Biochemist: The target is a NIPSNAP domain-containing protein from Actinomycetota: MATVQLRRYELVPDELDAFVAWFPRIVPVREKYGFRVLFAYLDREQNQFVWAVAHDGDFEAALEVYNASPERAAVFADQPKRVAEMHLSYVEPLVG

The starting binder is a nanobody, numbered sequentially along its chain: QVQLVESGGGLVQAGGSLRLSCAASGFDTNNYTTHWYRQAPGKEREWVAAIGGSGTVTHYADSVKGRFTISRDNAKNTVYLQMNSLKPEDTAVYYCNVERFSYRRGTESYWGQGTQVTVSA

Structure prediction before any mutation:
């Protein structure tokens, strides 16, 4: 039974295009550490980015390992602030 | 105001030991990963080690594994890097880095100003 975390970001406006160009580098690192990226969408009108990740095991334990990983450190190295606010929640899927 | 302050650097002979500290103020680091990086003159910054907020998850670069130990004391809001069996190649300015996440501030990356470690032959 998978745990799903929904992630909603308000982006820094002048950083939107760079964020979009950079974000795909995250996906293989998340996958290496046992996460599946279920979707990732940019809402340009609202300047928001919405995505979800799933994990079949202990989500918070896996998250700590991923956050401390050298691969994640390499992807985030030298990146300026691009997320102005973030809202995270655990969610239940209703439809596929 | 958020600050990270490194200390504990100095001059040591090869084979010696030093303990670096990264003391944080202005927020609690116990929910966030702390990294150590180093940069030698004329070289790119190099990742060295990381510790998770709980203190139970650690990672090391291959070049330091077995010689360096990262640890944390959350009561003091401080992360340590114990460096043993030091080599001249470990000579660098060492920096600590914390990435902070919050709904109000989004993502922010904080760096200390660095502490010099010099290992002589």
């Amino acid at each position: 039974m998978a745990t799903v975390q929904l992630r909603r970001y308000e982006l820094v406006p002048d950083e939107l295009d760079a964020f979009v160009a950079w974000f795909p580098r995250i996906v293989p690192v998340r996958e290496k550490y046992g996460f599946r990226v279920l979707f990732a969408y940019l809402d340009r009108e609202q300047n928001q980015f919405v995505w979800a990740v799933a994990h079949d095991g202990d989500f918070e334990a896996a998250l700590e390992v991923y956050n401390a990983s050298p691969e994640r450190a390499a992807v985030f190295a030298d990146q300026p602030k691009r997320v102005a606010e973030m809202h995270l929640s655990y969610v239940e899927p209703l439809v596929g | 105001q958020v600050q990270l302050v490194e200390s504990g650097g100095g001059l040591v002979q090869a084979g010696g030991s030093l303990r670096l500290s990264c003391a944080a103020s202005g927020f609690d680091t116990n929910n966030y990963t702390t990294h150590w990086y180093r940069q030698a003159p004329g070289k790119e910054r190099e990742w060295v080690a990381a510790i998770g907020g709980s203190g139970t998850v650690t990672h090391y670069a291959d070049s330091v594994k077995g010689r360096f130990t990262i640890s944390r004391d959350n009561a003091k809001n401080t992360v340590y890097l114990q460096m043993n069996s030091l080599k001249p190649e470990d000579t660098a300015v060492y920096y600590c880095n914390v990435e902070r996440f919050s709904y109000r501030r989004g993502t922010e990356s904080y760096w200390g100003q660095g502490t010099q470690v010099t290992v002589s032959a």

Structural biologist: All the structures and binding effects we discuss are computed, and none is measured.

Biochemist: How does S to N at binder position 102 look for binding?

Structural biologist: Poor; predicted binding deteriorates sharply. S102, in the CDR3 loop, only grazes the target's M86, and the mutant has no reliable docked structure. So faint a contact doesn't explain the loss.

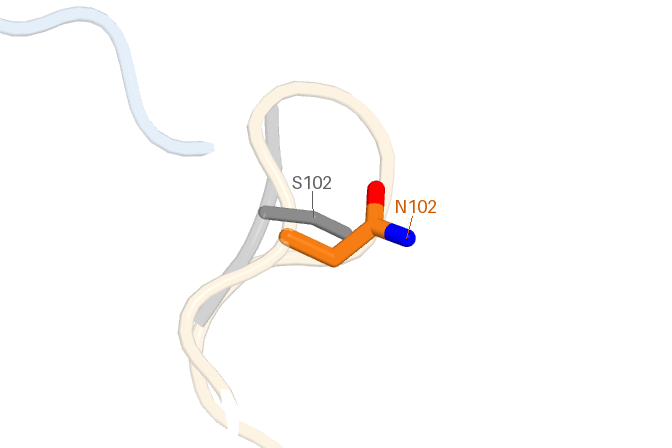
S to N at position 102, with no target residue near enough to draw; close-ups show old side chains in gray, new ones in orange and target residues in blue. Each close-up shows one of several predicted models, with close polar atoms joined by dashes; some don't hold up in repeat predictions, and the text doesn't count them.

Biochemist: Would G to Y at position 106, with T to V at 107, be expected to raise or lower binding?

Structural biologist: Lower it greatly, most likely. These CDR3 residues make backbone hydrogen bonds, G106 with the target's A84 and T107 with its K81 and V83. The mutant cannot be placed with confidence. Tyrosine may crowd the loop, or threonine's hydroxyl may be missed, but the effects can't be separated.

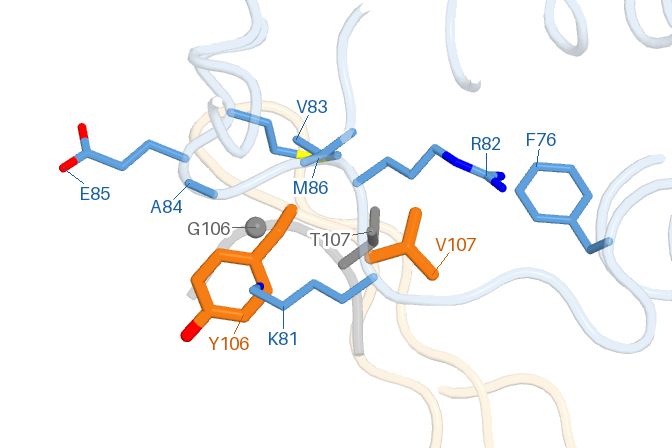
G to Y at position 106 and T to V at 107, overlaid on the earlier pose, near target residues K81 to M86.

Biochemist: Do Y to R at position 103 and R to H at 104 make a better binder?

Structural biologist: Yes, by prediction, and this mutant becomes the incumbent, the design to beat. In CDR3, Y103 only brushes the target's E85 and M86, and R104 its A84 and E85. Now R103 hydrogen-bonds to the backbone of target L88, and H104 pairs backbone to backbone with target M86. Engaging the strand's polar backbone plausibly helps, though this mutant alone can't apportion the credit.

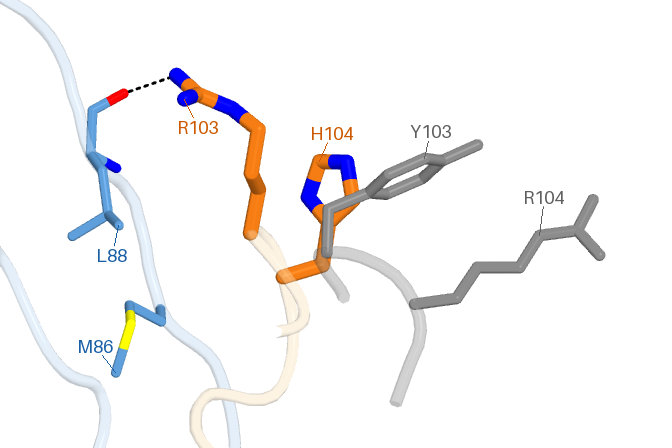
Y to R at position 103 and R to H at 104, with the old binder overlaid on the new pose, beside target M86 and L88.

Biochemist: Is R to F at position 103 predicted to strengthen or weaken binding?

Structural biologist: To weaken it severely. Phenylalanine's side chain cannot donate a hydrogen bond as arginine's does to the backbone of target L88. That may matter, but no trustworthy pose emerges to inspect.

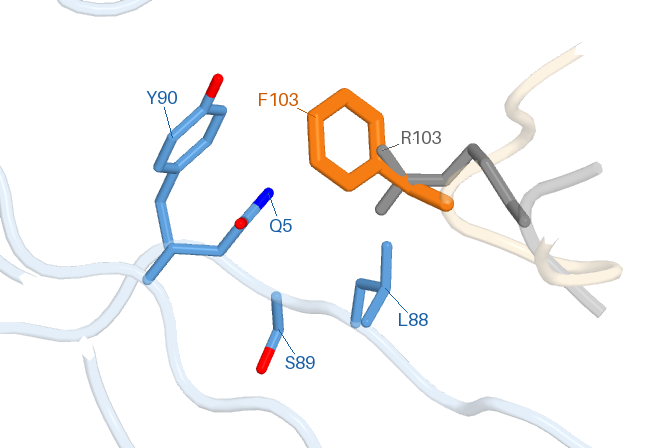
R to F at position 103, with target Q5, L88, S89 and Y90.

Biochemist: Might R to L at position 103 be expected to bind more poorly?

Structural biologist: Yes, far poorer binding is expected. Leucine trades the bond to target L88 for backbone pairing with M86 and packing against H87. Binder T33 and W47 gain contacts with target N67 and A73, but binder H35, H104 and T107 lose theirs with A68, M86 and R72, respectively. The binder seems to settle into a less favorable position.

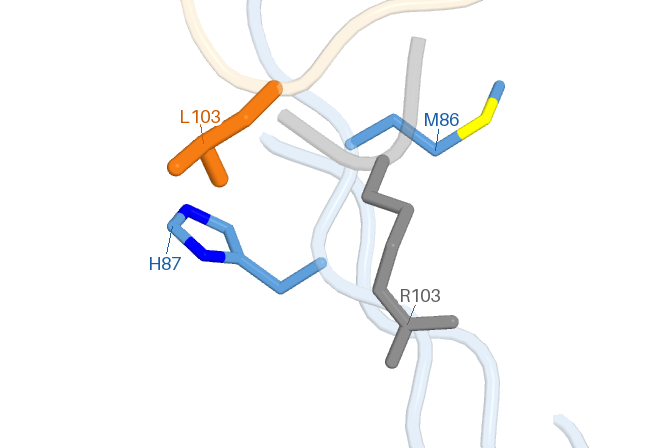
R to L at position 103, with the old binder overlaid on the new pose, beside target M86 and H87.

Biochemist: How does V to K at position 57 look?

Structural biologist: Poor; modelled binding falls steeply. V57, in CDR2, rests against the target's helical E64 and V65, and the mutant finds no dependable pose. Although lysine could in principle pair with that glutamate, the spot seems to prefer a compact nonpolar group.

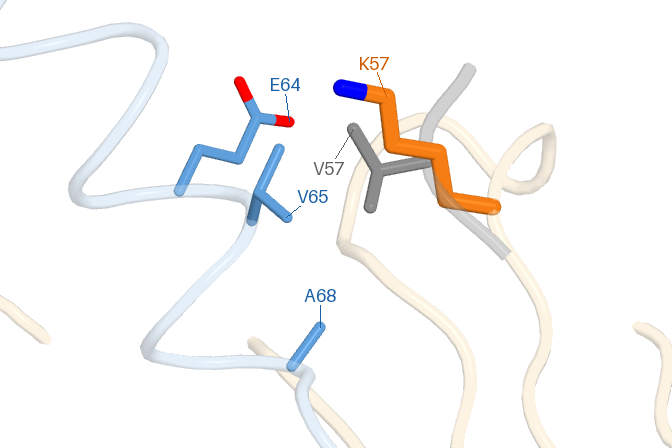
V to K at position 57, with target E64, V65 and A68.

Biochemist: Relative to the incumbent, would S to L at position 102 raise or lower binding?

Structural biologist: Lower it, the prediction says. Serine's glancing contact with target M86 gives way to a leucine with no consistent partner. Since asparagine also fares badly, a small residue may suit the loop's shape.

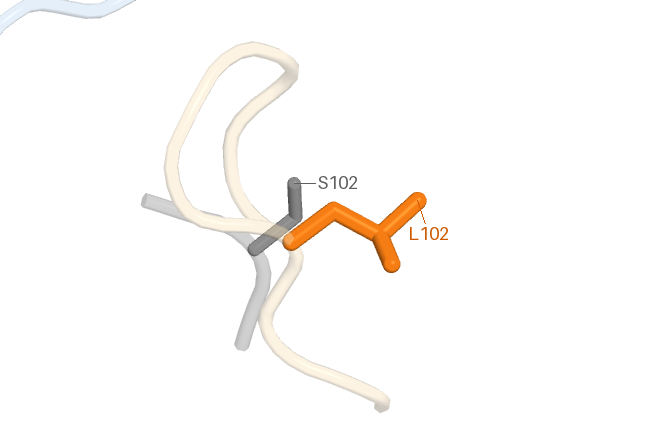
S to L at position 102, with no target residue near enough to draw.

Biochemist: Does G to R at position 106 improve the binder?

Structural biologist: No, it is predicted to be much worse. In the incumbent, G106 just skims target M86; with arginine, the binding position is uncertain. I suspect a long side chain is hard to accommodate here.

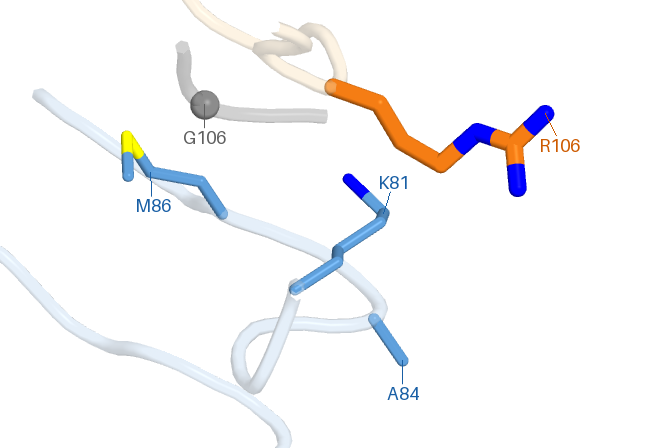
G to R at position 106, overlaid on the earlier pose, near target K81, A84 and M86.

Biochemist: Should A to V at position 50 strengthen or weaken binding?

Structural biologist: It is predicted to weaken it greatly. Either residue at this CDR2 site touches target A68, but with valine, binder H35 loses A68, V57 loses target E64, and H59 loses its hydrogen bond to the backbone of target V65. The extra bulk probably props the binder away from the helix.

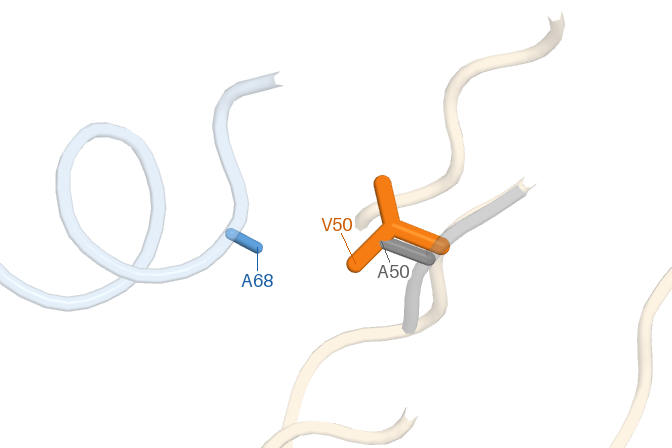
A to V at position 50, with target A68.

Biochemist: Might G to P at position 53 bind more poorly?

Structural biologist: No; it is expected to bind better, and becomes the incumbent. Glycine's backbone hydrogen bond to target E64 is replaced by the proline ring packing against that residue, and binder R103 gains packing on target L88. Proline has no backbone NH to donate, but the added surface and a stiffer CDR2 may more than compensate.

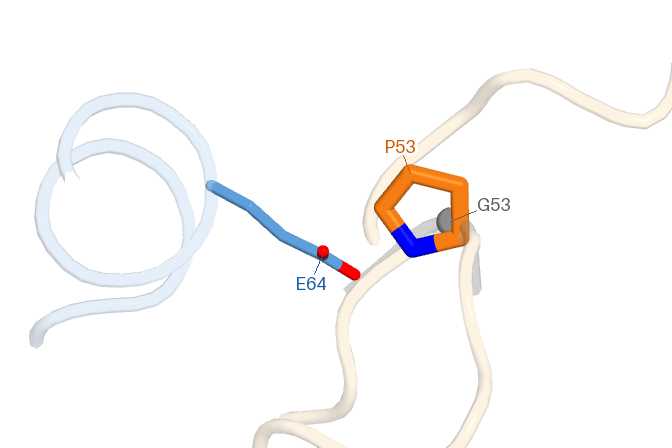
G to P at position 53, with target E64.

Biochemist: What is the outlook for G to A at position 52?

Structural biologist: Poor; computed binding drops a long way. G52, in CDR2, lightly touches target E64 and A68, and the mutant yields no convincing complex. There may be no room for a methyl group, or the loop may need backbone angles that favor glycine.

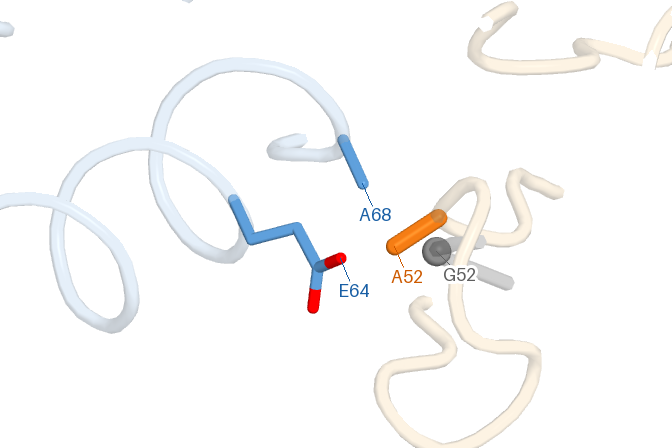
G to A at position 52, with target E64 and A68.

Biochemist: Would S to K at position 54, with H to I at 59, be expected to raise or lower binding?

Structural biologist: Lower it substantially, most likely. In CDR2, S54 hydrogen-bonds to target E64 through both backbone and side chain, while H59 bonds to the backbone of target V65 and lies against A68, S69 and P70. The mutant has no reliable pose. Losing the hydroxyl, the imidazole or both could be responsible.

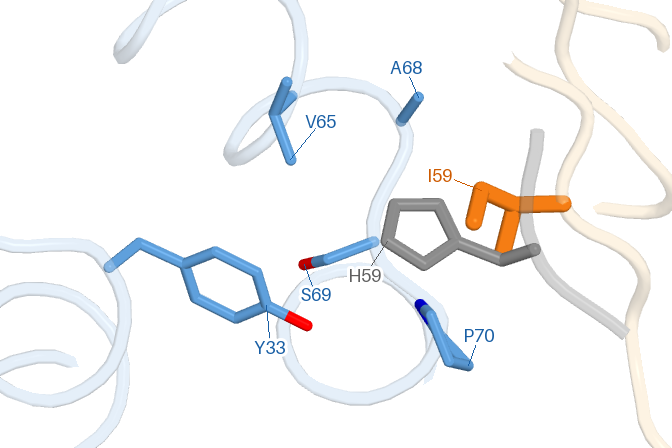
H to I at position 59, with target Y33, V65, A68, S69 and P70.

Biochemist: With P53 now in place, does R to F at position 103 make a better binder?

Structural biologist: No, a far worse one in the prediction. Phenylalanine leans on target H87, giving up arginine's hydrogen bond and packing with L88. Binder H35 also loses target A68, and the bonds from H104 to target M86 and T107 to target R72 disappear, suggesting a disturbance well beyond one side chain.

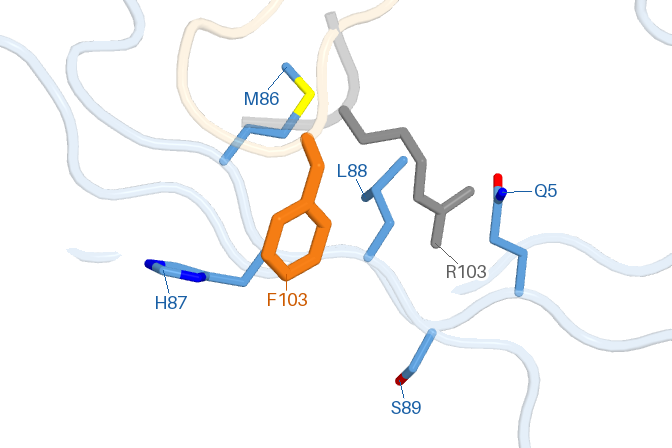
R to F at position 103, with target Q5, M86, H87, L88 and S89.

Biochemist: Is F to Y at position 101 predicted to strengthen or weaken binding?

Structural biologist: Neither; predicted binding stays about the same, so the incumbent keeps F101. In this comparison the CDR3 phenylalanine has no persistent target contact, while tyrosine reaches target N67. An added contact need not bring a net gain.

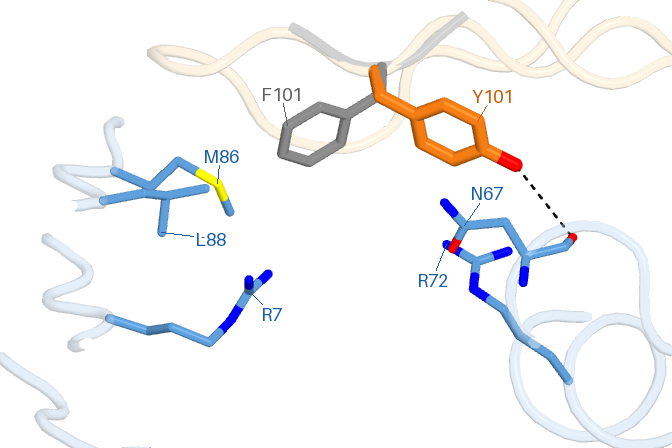
F to Y at position 101, with target R7, N67, R72, M86 and L88.

Biochemist: Might S to T at position 54 bind more poorly?

Structural biologist: Yes, poorer binding is expected. Threonine keeps serine's backbone and side-chain hydrogen bonds to target E64 and adds packing against it, so the contacts don't account for the decline.

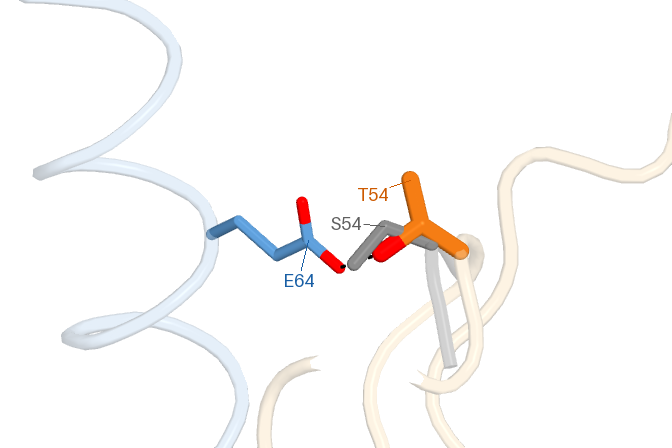
S to T at position 54, with target E64.

Biochemist: How does R to Y at position 103 look?

Structural biologist: Poor; predicted binding deteriorates markedly. Tyrosine still lies against target L88 but lacks the hydrogen bond to its backbone. Binder W47 gains target A73, while H35 loses target A68 and T107 its bond to target R72. Because this restores the starting residue while keeping H104, it suggests that arginine matters in its own right.

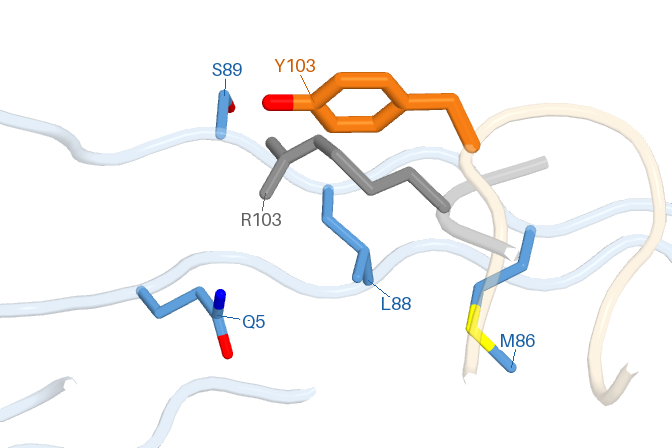
R to Y at position 103, with target Q5, M86, L88 and S89.

Biochemist: Would R to M at position 103 be expected to raise or lower binding?

Structural biologist: Lower it, most likely. Methionine merely brushes target M86, H87 and L88, without arginine's hold on L88, and binder T107 loses its bond to target R72. A long, flexible side chain apparently isn't enough without the polar tip.

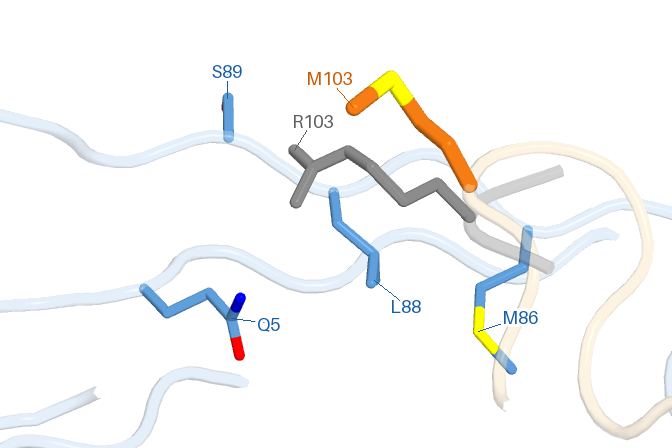
R to M at position 103, with target Q5, M86, L88 and S89.

Biochemist: Do R to V at position 103 and R to N at 105 improve the binder?

Structural biologist: No, it is modelled as far worse. Valine lets go of target L88 and only skims E85, M86 and H87. Binder H35, H104 and T107 lose their contacts with target A68, M86 and R72. Position 105, also in CDR3, keeps its backbone bond to target K81, so I suspect 103, although asparagine's effect isn't isolated.

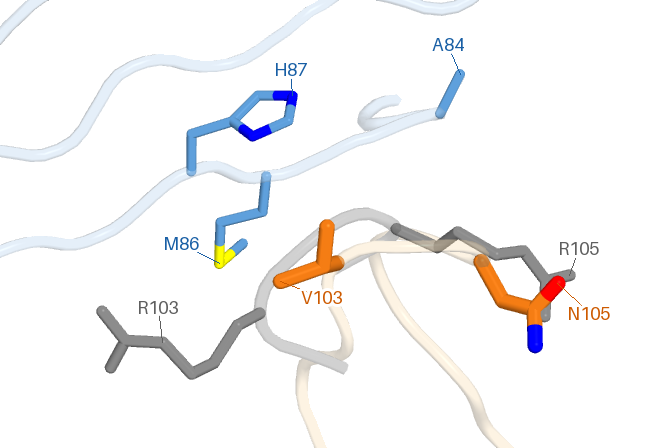
R to V at position 103 and R to N at 105, with the old binder overlaid on the new pose, beside target A84, M86 and H87.

Biochemist: Is G to P at position 106 predicted to strengthen or weaken binding?

Structural biologist: To strengthen it, and the mutation is kept. Where glycine hardly reaches target M86, proline nestles against V83 and E85. Binder R103 now bonds to the backbone of target L88 through its own backbone instead of its side chain, while the bonds from H104 to target M86 and T107 to target R72 are lost. Those bonds therefore seem dispensable here. Unlike tyrosine or arginine, proline may add packing while holding the loop in a shape that fits.

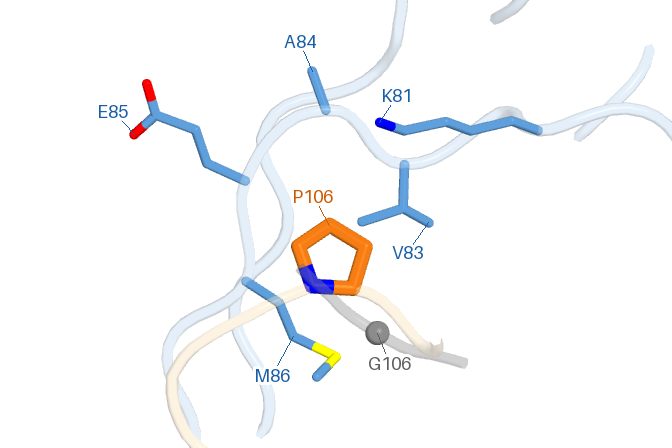
G to P at position 106, with target K81, V83, A84, E85 and M86.

Biochemist: Which design is best overall?

Structural biologist: The one carrying G to P at position 53, Y to R at 103, R to H at 104 and G to P at 106. It is predicted to bind far better than the start, with a confidently modelled interface.

Its sequence is: QVQLVESGGGLVQAGGSLRLSCAASGFDTNNYTTHWYRQAPGKEREWVAAIGPSGTVTHYADSVKGRFTISRDNAKNTVYLQMNSLKPEDTAVYYCNVERFSRHRPTESYWGQGTQVTVSA

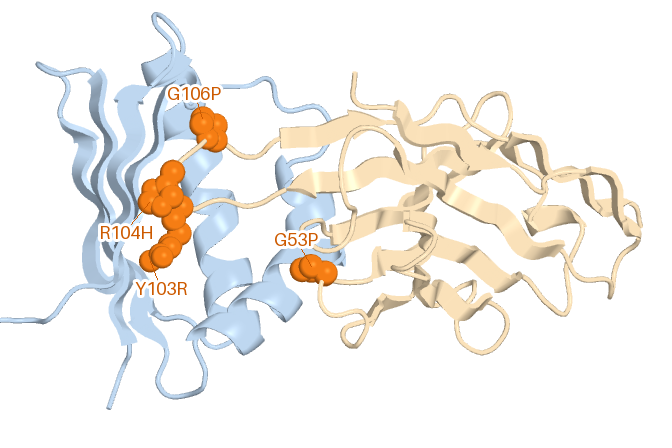
The whole final complex, with the target pale blue, the binder pale orange and side chains that differ from the start as orange spheres.

Biochemist: What does this target want from a binder?

Structural biologist: The predictions favor a close fit on two surfaces. On the target's helical patch, binder T33, H35 and A50 meet A68, framework W47 meets P70, E99 forms a salt bridge with R72, and F101 now rests on N67 and R72. Of these, only 50 and 101 are varied, and 101 tolerates tyrosine. CDR2 does best with small residues, A50 and G52, plus proline at 53 and serine at 54 against target E64, and nonpolar valine at 57. H59 supplies both packing and a hydrogen bond, though it is never changed alone.

Along the target's stretch from V83 to Y90, the predictions favor arginine at binder position 103, lying against L88 and Y90 with its backbone paired to L88, and proline at 106, against V83 and E85, with a small serine kept at 102. They disfavor aromatic or aliphatic replacements at 103, extra bulk at 50, 52, 54 or 102, and long, positively charged side chains at 57 or 106.